# Designing an antibody Fv against an HTH cro/C1-type protein

The target, an HTH cro/C1-type domain-containing protein from the Patescibacteria group (possibly one domain of it): MKIKNITKKTLPPTVSVDEITSDFNDEDWKAVENERKYYNLVVSLRDLRHKIGLTQKELAEKANLPRATIIKVESGKRNATLETLMHMAQAMGKDLMVGLR

The starting Fv: VH: DVQLQESGPSLVKPSQTLSLTCSVTGDSITNDEWSWIRKFPGNRLEYMGYVVDERNIFYNPSLKSRISITRDTSKNQYYLDLNSVTTEDTATYYCANGPLVYWGQGTLVTVSA VL: DIVLTQSPATLSVTPGNSVSLSCRASQSVSNFLHWYQQKSHESPRLLIKAASTLQSGIPSRFSGSGSGTDFTLSINSVETEDFGMYFCQQALQTPSTFGGGTKLEIK

The predicted pose of the binder on its target:
């Protein structure tokens, strides 16, 4: 596995995607797409938390999770387990829907 | 308990940069997101923006070319810089967390020649 | 931007009476609407989040209702410490916006 964790947090804003990806093979592209999909999910969870007016501390309490876990998940520094993401969503009145094809 | 305190000049001249500091005590600033709000004369409130970290910053589009919000985790502070101010930027400036649950006491900044 | 219109601009009430304050949005904000109180020389204080959820530490005489475009803050049996400004805020659409406020004053 040659893919590094490429997120908005690890790349300066001035670096073009083409410069970063010029030597990527098919496995590299799959890893980039998966990180993008995961990031969009955690941004959606953070956006929902803001919209309903919860602090990260309040969300942690409602989800029965450590506050540090919420902080690391929302910042994109940690790939959370599916169970963690489900608990965060449920604490905010949503169900996380996952499907395979 | 989390406490926020604004500091900076109370008087700024037109065309200069307004620079404010919010000092946070009772928690690390890495444990929340942090915002700036201002209240104009006449009781109009404006959400200026917030910072989560160096890569996750939101600015109100009305201010986007003039505003910068940054933080210094070693000092447990975050900052507002508003460039090219005019008298229309005269307001009471508040720091707060992102969802606006914790607020500072506010600081009046007057923009005048 | 979503415009929030608060009415009335000023509401005079005798302590002990109940009041309702209105906030109307220019388009639906679902239930992503919050209410704040601001007394003279103080910072705003969150009262109600998500249209109807009472913030911790806020007296139960405060309540919120509504969804979509029409929202109401109710204060049952107004107390002297309740006089001041009240603002609504929508958090659905960026940029988040505030209403113009209702001043609650003693009659």
């Amino acid at each position: 596995m040659k893919i590094k964790n490429i997120t908005k947090k690890t790349l300066p804003p001035t670096v073009s995607v083409d410069e970063i990806t010029s030597d990527f093979n098919d496995e590299d592209w799959k890893a980039v797409e998966n990180e993008r999909k995961y990031y969009n999910l955690v941004v959606s969870l953070r956006d929902l938390r803001h919209k309903i007016g919860l602090t990260q501390k309040e969300l942690a309490e409602k989800a029965n999770l450590p506050r540090a876990t919420i902080i690391k998940v929302e910042s994109g520094k940690r790939n959370a387990t599916l169970e963690t993401l489900m608990h965060m969503a449920q604490a905010m009145g949503k169900d996380l829907m996952v499907g395979l094809r | 308990d989390v406490q926020l305190q604004e500091s900076g000049p109370s008087l700024v001249k037109p065309s200069q940069t307004l620079s404010l500091t919010c000092s946070v005590t009772g928690d690390s600033i890495t444990n929340d997101e942090w915002s700036w709000i201002r209240k104009f004369p006449g009781n109009r409130l404006e959400y200026m923006g917030y910072v989560v970290d160096e890569r996750n910053i939101f600015y109100n589009p009305s201010l986007k070319s003039r505003i910068s919000i940054t933080r210094d985790t070693s000092k447990n502070q975050y900052y507002l810089d508003l460039n090219s101010v005019t008298t229309e930027d005269t307001a009471t400036y508040y720091c707060a967390n992102g969802p606006l649950v914790y607020w500072g006491q506010g600081t009046l900044v007057t923009v005048s020649a | 931007d979503i415009v929030l219109t608060q009415s009335p601009a000023t509401l005079s009430v005798t302590p002990g009476n109940s009041v309702s304050l209105s906030c109307r949005a220019s388009q639906s904000v679902s239930n992503f609407l919050h209410w704040y109180q601001q007394k003279s020389h103080e910072s705003p204080r969150l009262l109600i989040k998500a249209a109807s959820t009472l913030q911790s530490g806020i007296p139960s005489r405060f309540s919120g209702s509504g969804s979509g475009t029409d929202f109401t803050l109710s204060i049952n049996s107004v107390e002297t410490e309740d006089f001041g400004m009240y603002f609504c805020q929508q958090a659905l659409q960026t940029p988040s916006t505030f209403g113009g406020g209702t001043k609650l004053e003693i009659k």

The site is largely helical and rich in charged residues. The heavy chain faces target R46, R49, H50, G53 to T55, R67 and I71, while the light chain meets L48, K51, I52 and E58.

Binder residues carry H: (heavy) or L: (light), and target residues have no prefix. Numbering is sequential along each chain, not by an antibody scheme. Every structure and outcome here is computed, and none is measured. Each round modifies the parent sequence, the best design so far.

## Round 1

L:Q55 in CDR-L2 grazes E58. What does L:Q55→I do?

Result: Predicted affinity falls, and the replacement is dropped. The variant cannot be placed reliably, but a polar side chain may better suit the nearby carboxylate.

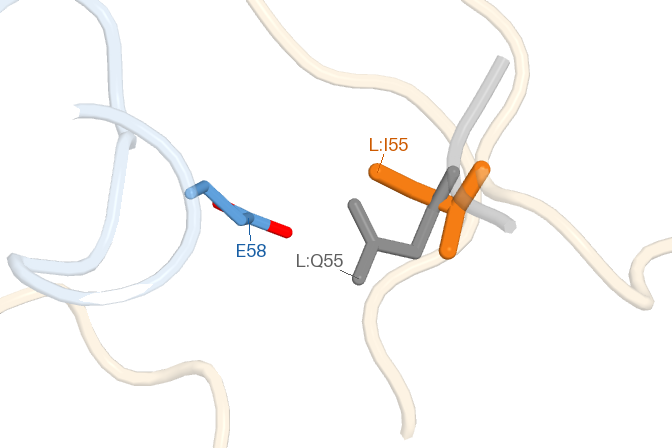
L:Q55→I overlaid on the parent pose beside E58, with the old side chain gray, the new one orange and target residues blue. Dashes in these pictures mark polar contacts in a single prediction; a bond that most other predictions lack is treated as absent in the text.

## Round 2

H:N31 in CDR-H1 rests against I71. How does H:N31→L fare?

Result: It is predicted to weaken binding, so asparagine stays. No dependable pose emerges; the position may prefer a polar group despite its hydrophobic neighbor.

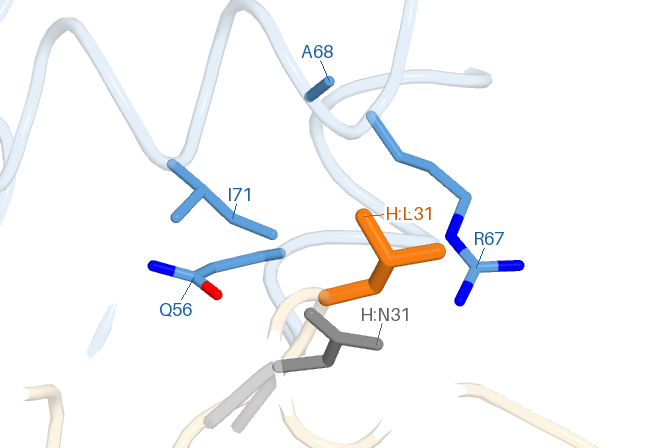
H:N31→L with Q56, R67 and I71.

## Round 3

H:Y50 in CDR-H2 contacts target H50, and L:F32 in CDR-L1 contacts L48, K51 and I52. What follows from H:Y50→F plus L:F32→Y?

Result: Predicted affinity is about unchanged, and neither is kept. H:F50 has no lasting contact, while L:Y32 retains K51 and I52. The lost contacts may be minor, or the effects may cancel.

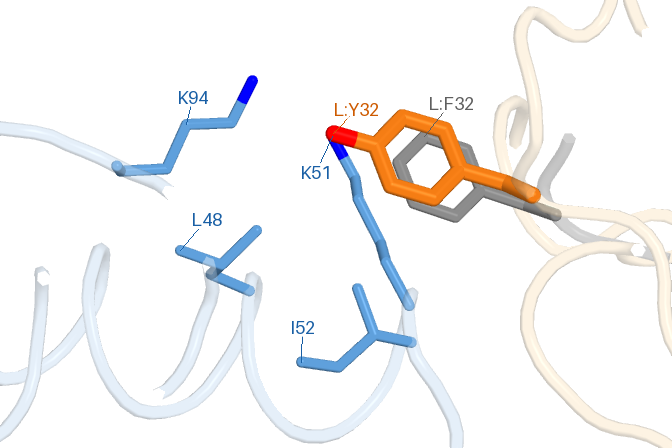
L:F32→Y with L48, K51, I52 and K94.

## Round 4

L:H34 in CDR-L1 hydrogen-bonds to the K51 backbone and touches I52; framework L:K49 forms a salt bridge with E58. What about L:H34→S with L:K49→Y?

Result: The pair is computed to be unfavorable and is discarded. Its pose is uncertain. Serine may be too short for the backbone bond, and tyrosine cannot form the salt bridge, so either could be responsible.

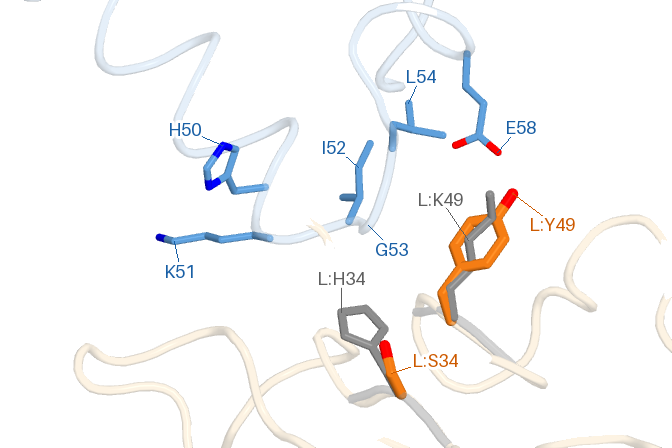
L:H34→S and L:K49→Y overlaid on the parent pose near K51, I52 and E58.

## Round 5

H:V101 in CDR-H3 lies against T55. How does H:V101→F compare?

Result: The variant is predicted to bind worse, and valine stays. Without a reliable pose, crowding by the ring is only a plausible explanation.

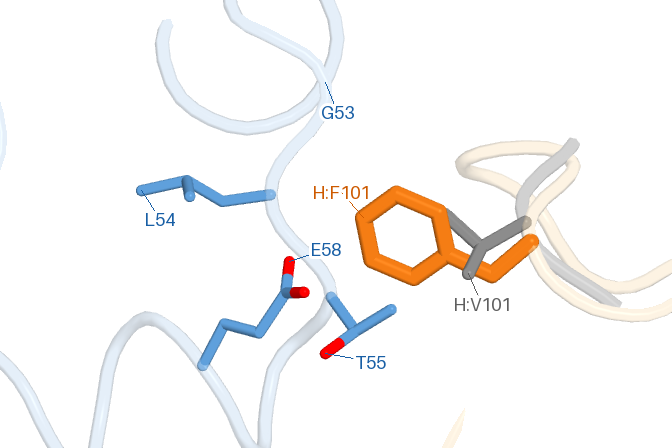
H:V101→F overlaid on the parent pose near G53, L54, T55 and E58.

## Round 6

H:N31 still touches I71. What does H:N31→D do?

Result: Predicted affinity holds roughly level, and the parent sequence stands. Aspartate keeps the I71 contact, and its backbone hydrogen-bonds to R67. Its resemblance to asparagine in size and polarity may explain the tolerance.

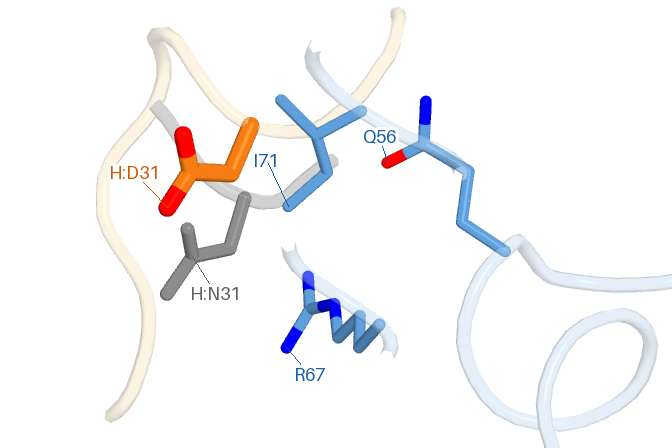
H:N31→D with Q56, R67 and I71.

## Round 7

H:V101→I adds one carbon to the side chain touching T55. What happens?

Result: Predicted affinity decreases, so valine remains. The pose is again unreliable. Both larger residues fare worse, suggesting limited room here.

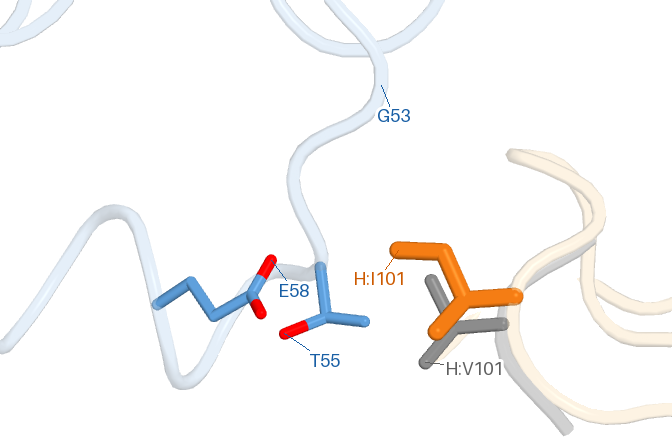
H:V101→I with G53, T55 and E58.

## Round 8

H:N56 in CDR-H2 hydrogen-bonds to Y39 and R46. How does H:N56→D fare?

Result: It is predicted to strengthen binding and enters the parent sequence. H:D56 forms a salt bridge with R46, and this charge pairing probably drives the gain.

Nearby, H:D32 takes over the R49 salt bridge from H:E33 and hydrogen-bonds to target H50, while the H:N31 backbone bonds to Q56. H:E33 no longer sits near the like-charged E74, and H:Y50 loses its contact with target H50.

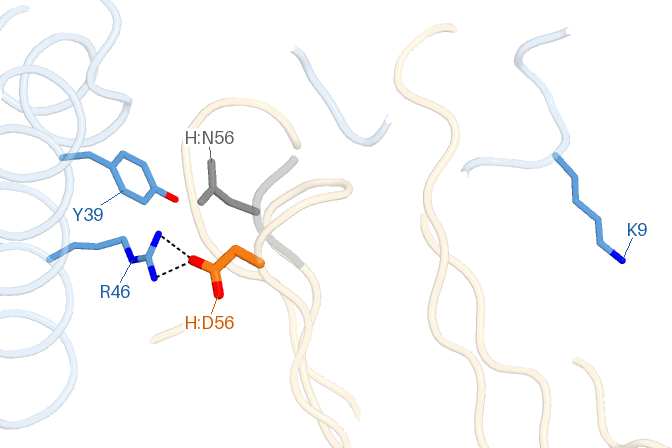
H:N56→D with K9, Y39 and R46.

## Round 9

In CDR-L1, L:S30 has no persistent target contact, while L:F32 meets L48, K51 and I52. What comes of L:S30→E with L:F32→Y?

Result: Predicted affinity rises, and both are carried forward. L:Y32 touches the same residues and L:E30 finds no stable partner, so contacts do not explain the gain. Longer-range attraction to target lysines is possible, but neither replacement is tested alone.

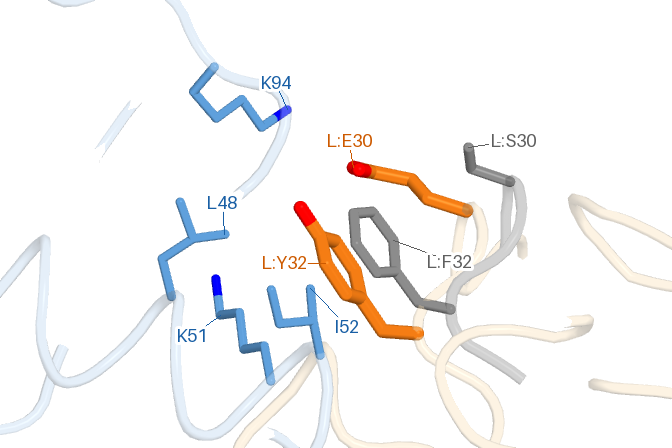
L:S30→E and L:F32→Y with L48, K51, I52 and K94.

## Round 10

H:D27 in CDR-H1 forms a salt bridge with R67. What is the effect of H:D27→L?

Result: It is computed to be unfavorable, and aspartate stays. Leucine makes no lasting contact, and L:Y32 loses touch with L48. The missing charge pair is the likely cost.

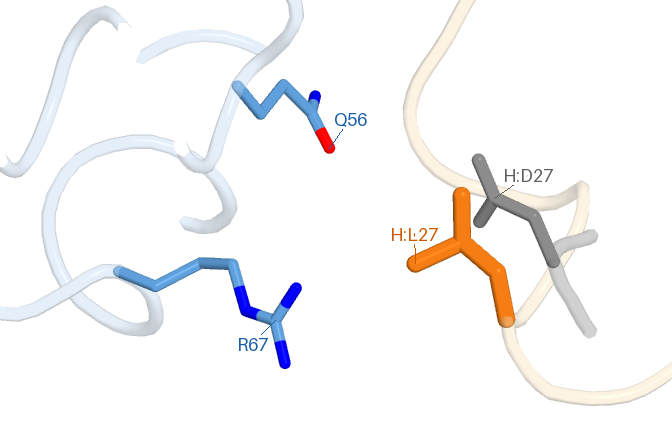
H:D27→L with Q56 and R67.

## Round 11

H:R55 in CDR-H2 leans on Y39; L:H34 bonds to the K51 backbone and touches I52. How do H:R55→M and L:H34→L fare together?

Result: Predicted affinity falls sharply, and both are dropped. The H:M55 backbone hydrogen-bonds to N5, L:L34 only brushes K51 and G53, and H:D32 loses its bond to target H50. As in round 4, losing the L:H34 hydrogen bond may matter, but its share cannot be separated.

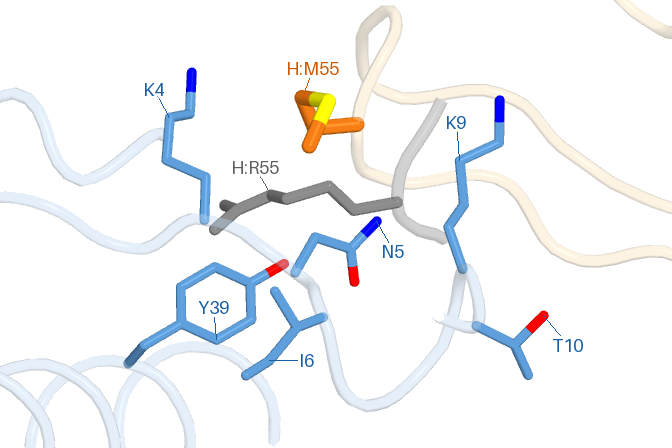
H:R55→M with N5, K9, T10 and Y39.

## Round 12

H:D56 pairs with the positive charge of R46. What does H:D56→S do?

Result: The variant is predicted to bind worse and is set aside. Serine hydrogen-bonds to Y39 instead. H:D32 loses its contacts with target H50 and Q56 and cedes the R49 salt bridge to H:E33. Aspartate outperforms both asparagine and serine, which points to its charge.

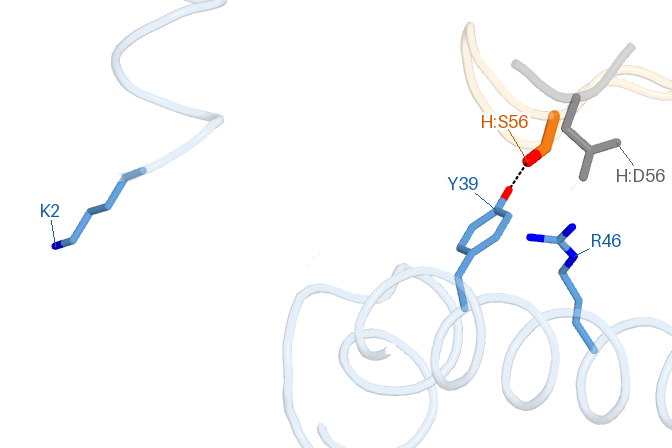
H:D56→S with K2, Y39 and R46.

## Round 13

H:V52 in CDR-H2 now makes only glancing contact with R46. How does H:V52→F compare?

Result: Predicted affinity increases, and phenylalanine joins the parent sequence. It lies against R46, the pose shifts, and L:K49 gains a hydrogen bond to the G53 backbone. The broad ring probably offers arginine more surface than valine can.

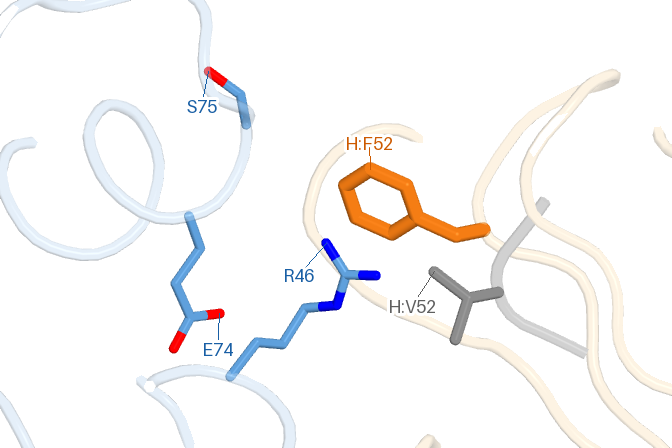
H:V52→F with R46, E74 and S75.

## Round 14

H:T30 in CDR-H1 has no regular target partner, and L:L92 in CDR-L3 skims K51. What follows from H:T30→S plus L:L92→N?

Result: Predicted binding is about the same, and neither is adopted. The Fv repositions and the L:N92 backbone hydrogen-bonds to K51, while H:S30 remains unengaged.

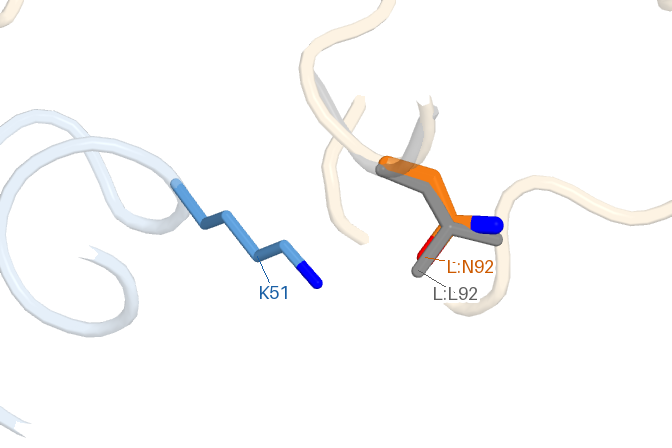
L:L92→N with K51.

## Round 15

With L:L92 still skimming K51, what does L:L92→N do alone?

Result: The replacement is computed to be roughly neutral, so leucine stays. The backbone bond to K51 reappears, again with a shifted pose. An added hydrogen bond need not help, perhaps because it displaces one to water.

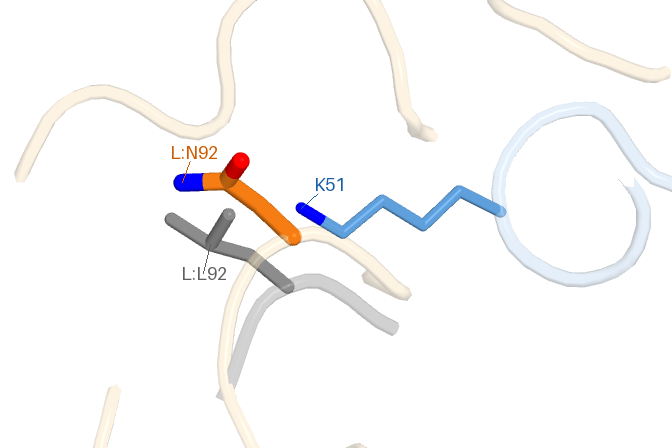
L:L92→N beside K51.

## Round 16

H:N31 touches I71 and bonds through its backbone to Q56; H:Y59 in CDR-H2 has no sustained contact. What about H:N31→L with H:Y59→H?

Result: The pair is predicted to weaken binding and is discarded. The pose moves, yet H:L31 keeps those contacts and H:H59 gains none, leaving the decline unexplained. Round 2 casts suspicion on leucine, though H:Y59→H may contribute.

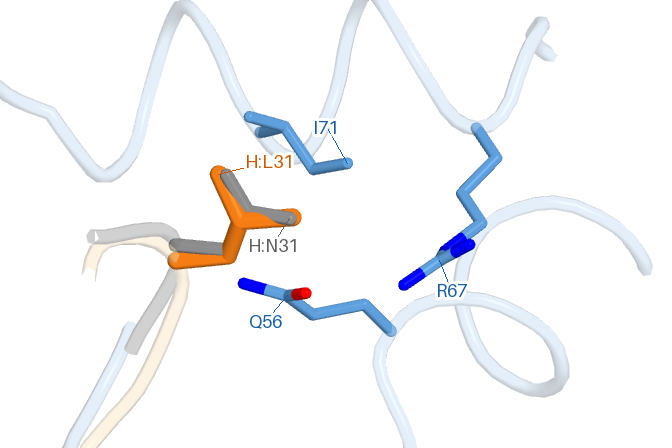
H:N31→L with Q56, R67 and I71.

## Round 17

L:Y32 sits against L48, K51 and I52. How does L:Y32→L fare?

Result: Predicted affinity hardly moves, and tyrosine is retained. In an altered pose, leucine reaches K51 and I52 but not L48, and L:A50 parts from I52. An aromatic ring seems dispensable here.

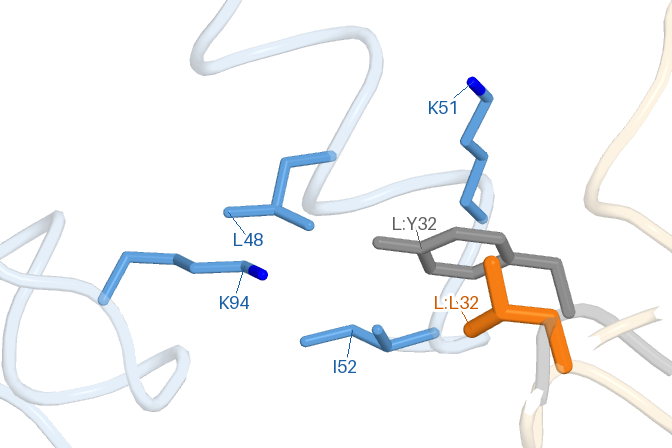
L:Y32→L with L48, K51, I52 and K94.

## Round 18

L:S96 in CDR-L3 makes no consistent target contact. What does L:S96→T do?

Result: The variant is predicted to bind about equally well, and serine stays. Threonine also lacks a partner, which probably explains the indifference. L:A50 loses its I52 contact without evident cost.

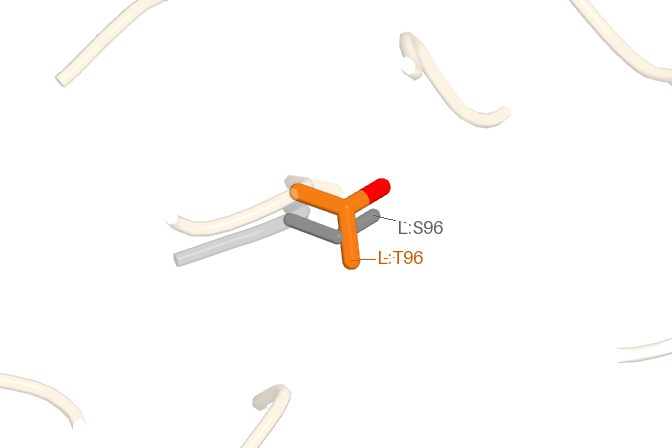
L:S96→T, with no target residue close enough to draw.

## The final design

The best design overall comes from round 13: VH: DVQLQESGPSLVKPSQTLSLTCSVTGDSITNDEWSWIRKFPGNRLEYMGYVFDERDIFYNPSLKSRISITRDTSKNQYYLDLNSVTTEDTATYYCANGPLVYWGQGTLVTVSA VL: DIVLTQSPATLSVTPGNSVSLSCRASQSVENYLHWYQQKSHESPRLLIKAASTLQSGIPSRFSGSGSGTDFTLSINSVETEDFGMYFCQQALQTPSTFGGGTKLEIK

It carries H:V52→F, H:N56→D, L:S30→E and L:F32→Y. It is predicted to bind far better than the starting Fv, and its interface is modelled with confidence.

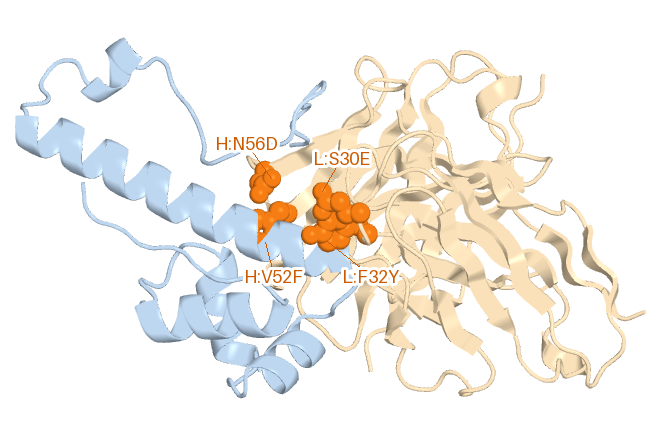
The final complex, with the target pale blue, the binder pale orange and side chains that differ from the start as orange spheres.

## What this target wants

The predictions favor acidic heavy-chain residues facing the target's arginines: H:D27 at R67 and H:D56 at R46. H:D32 and H:E33 also pair with R49 and R46, respectively, though neither is varied. An aromatic ring at H:F52 suits R46, a small polar residue suits H:N31's place beside I71, and compact H:V101 fits against T55.

On the light chain, the predictions accept either an aromatic residue or leucine at L:32, against K51 and I52. They favor L:E30 together with L:Y32, and keeping L:H34 for the K51 backbone and L:K49 for E58 and G53, although that evidence comes from paired replacements.

They argue against removing the charge of H:D27 or H:D56, enlarging H:V101, or placing branched hydrophobic side chains at H:N31 or L:Q55.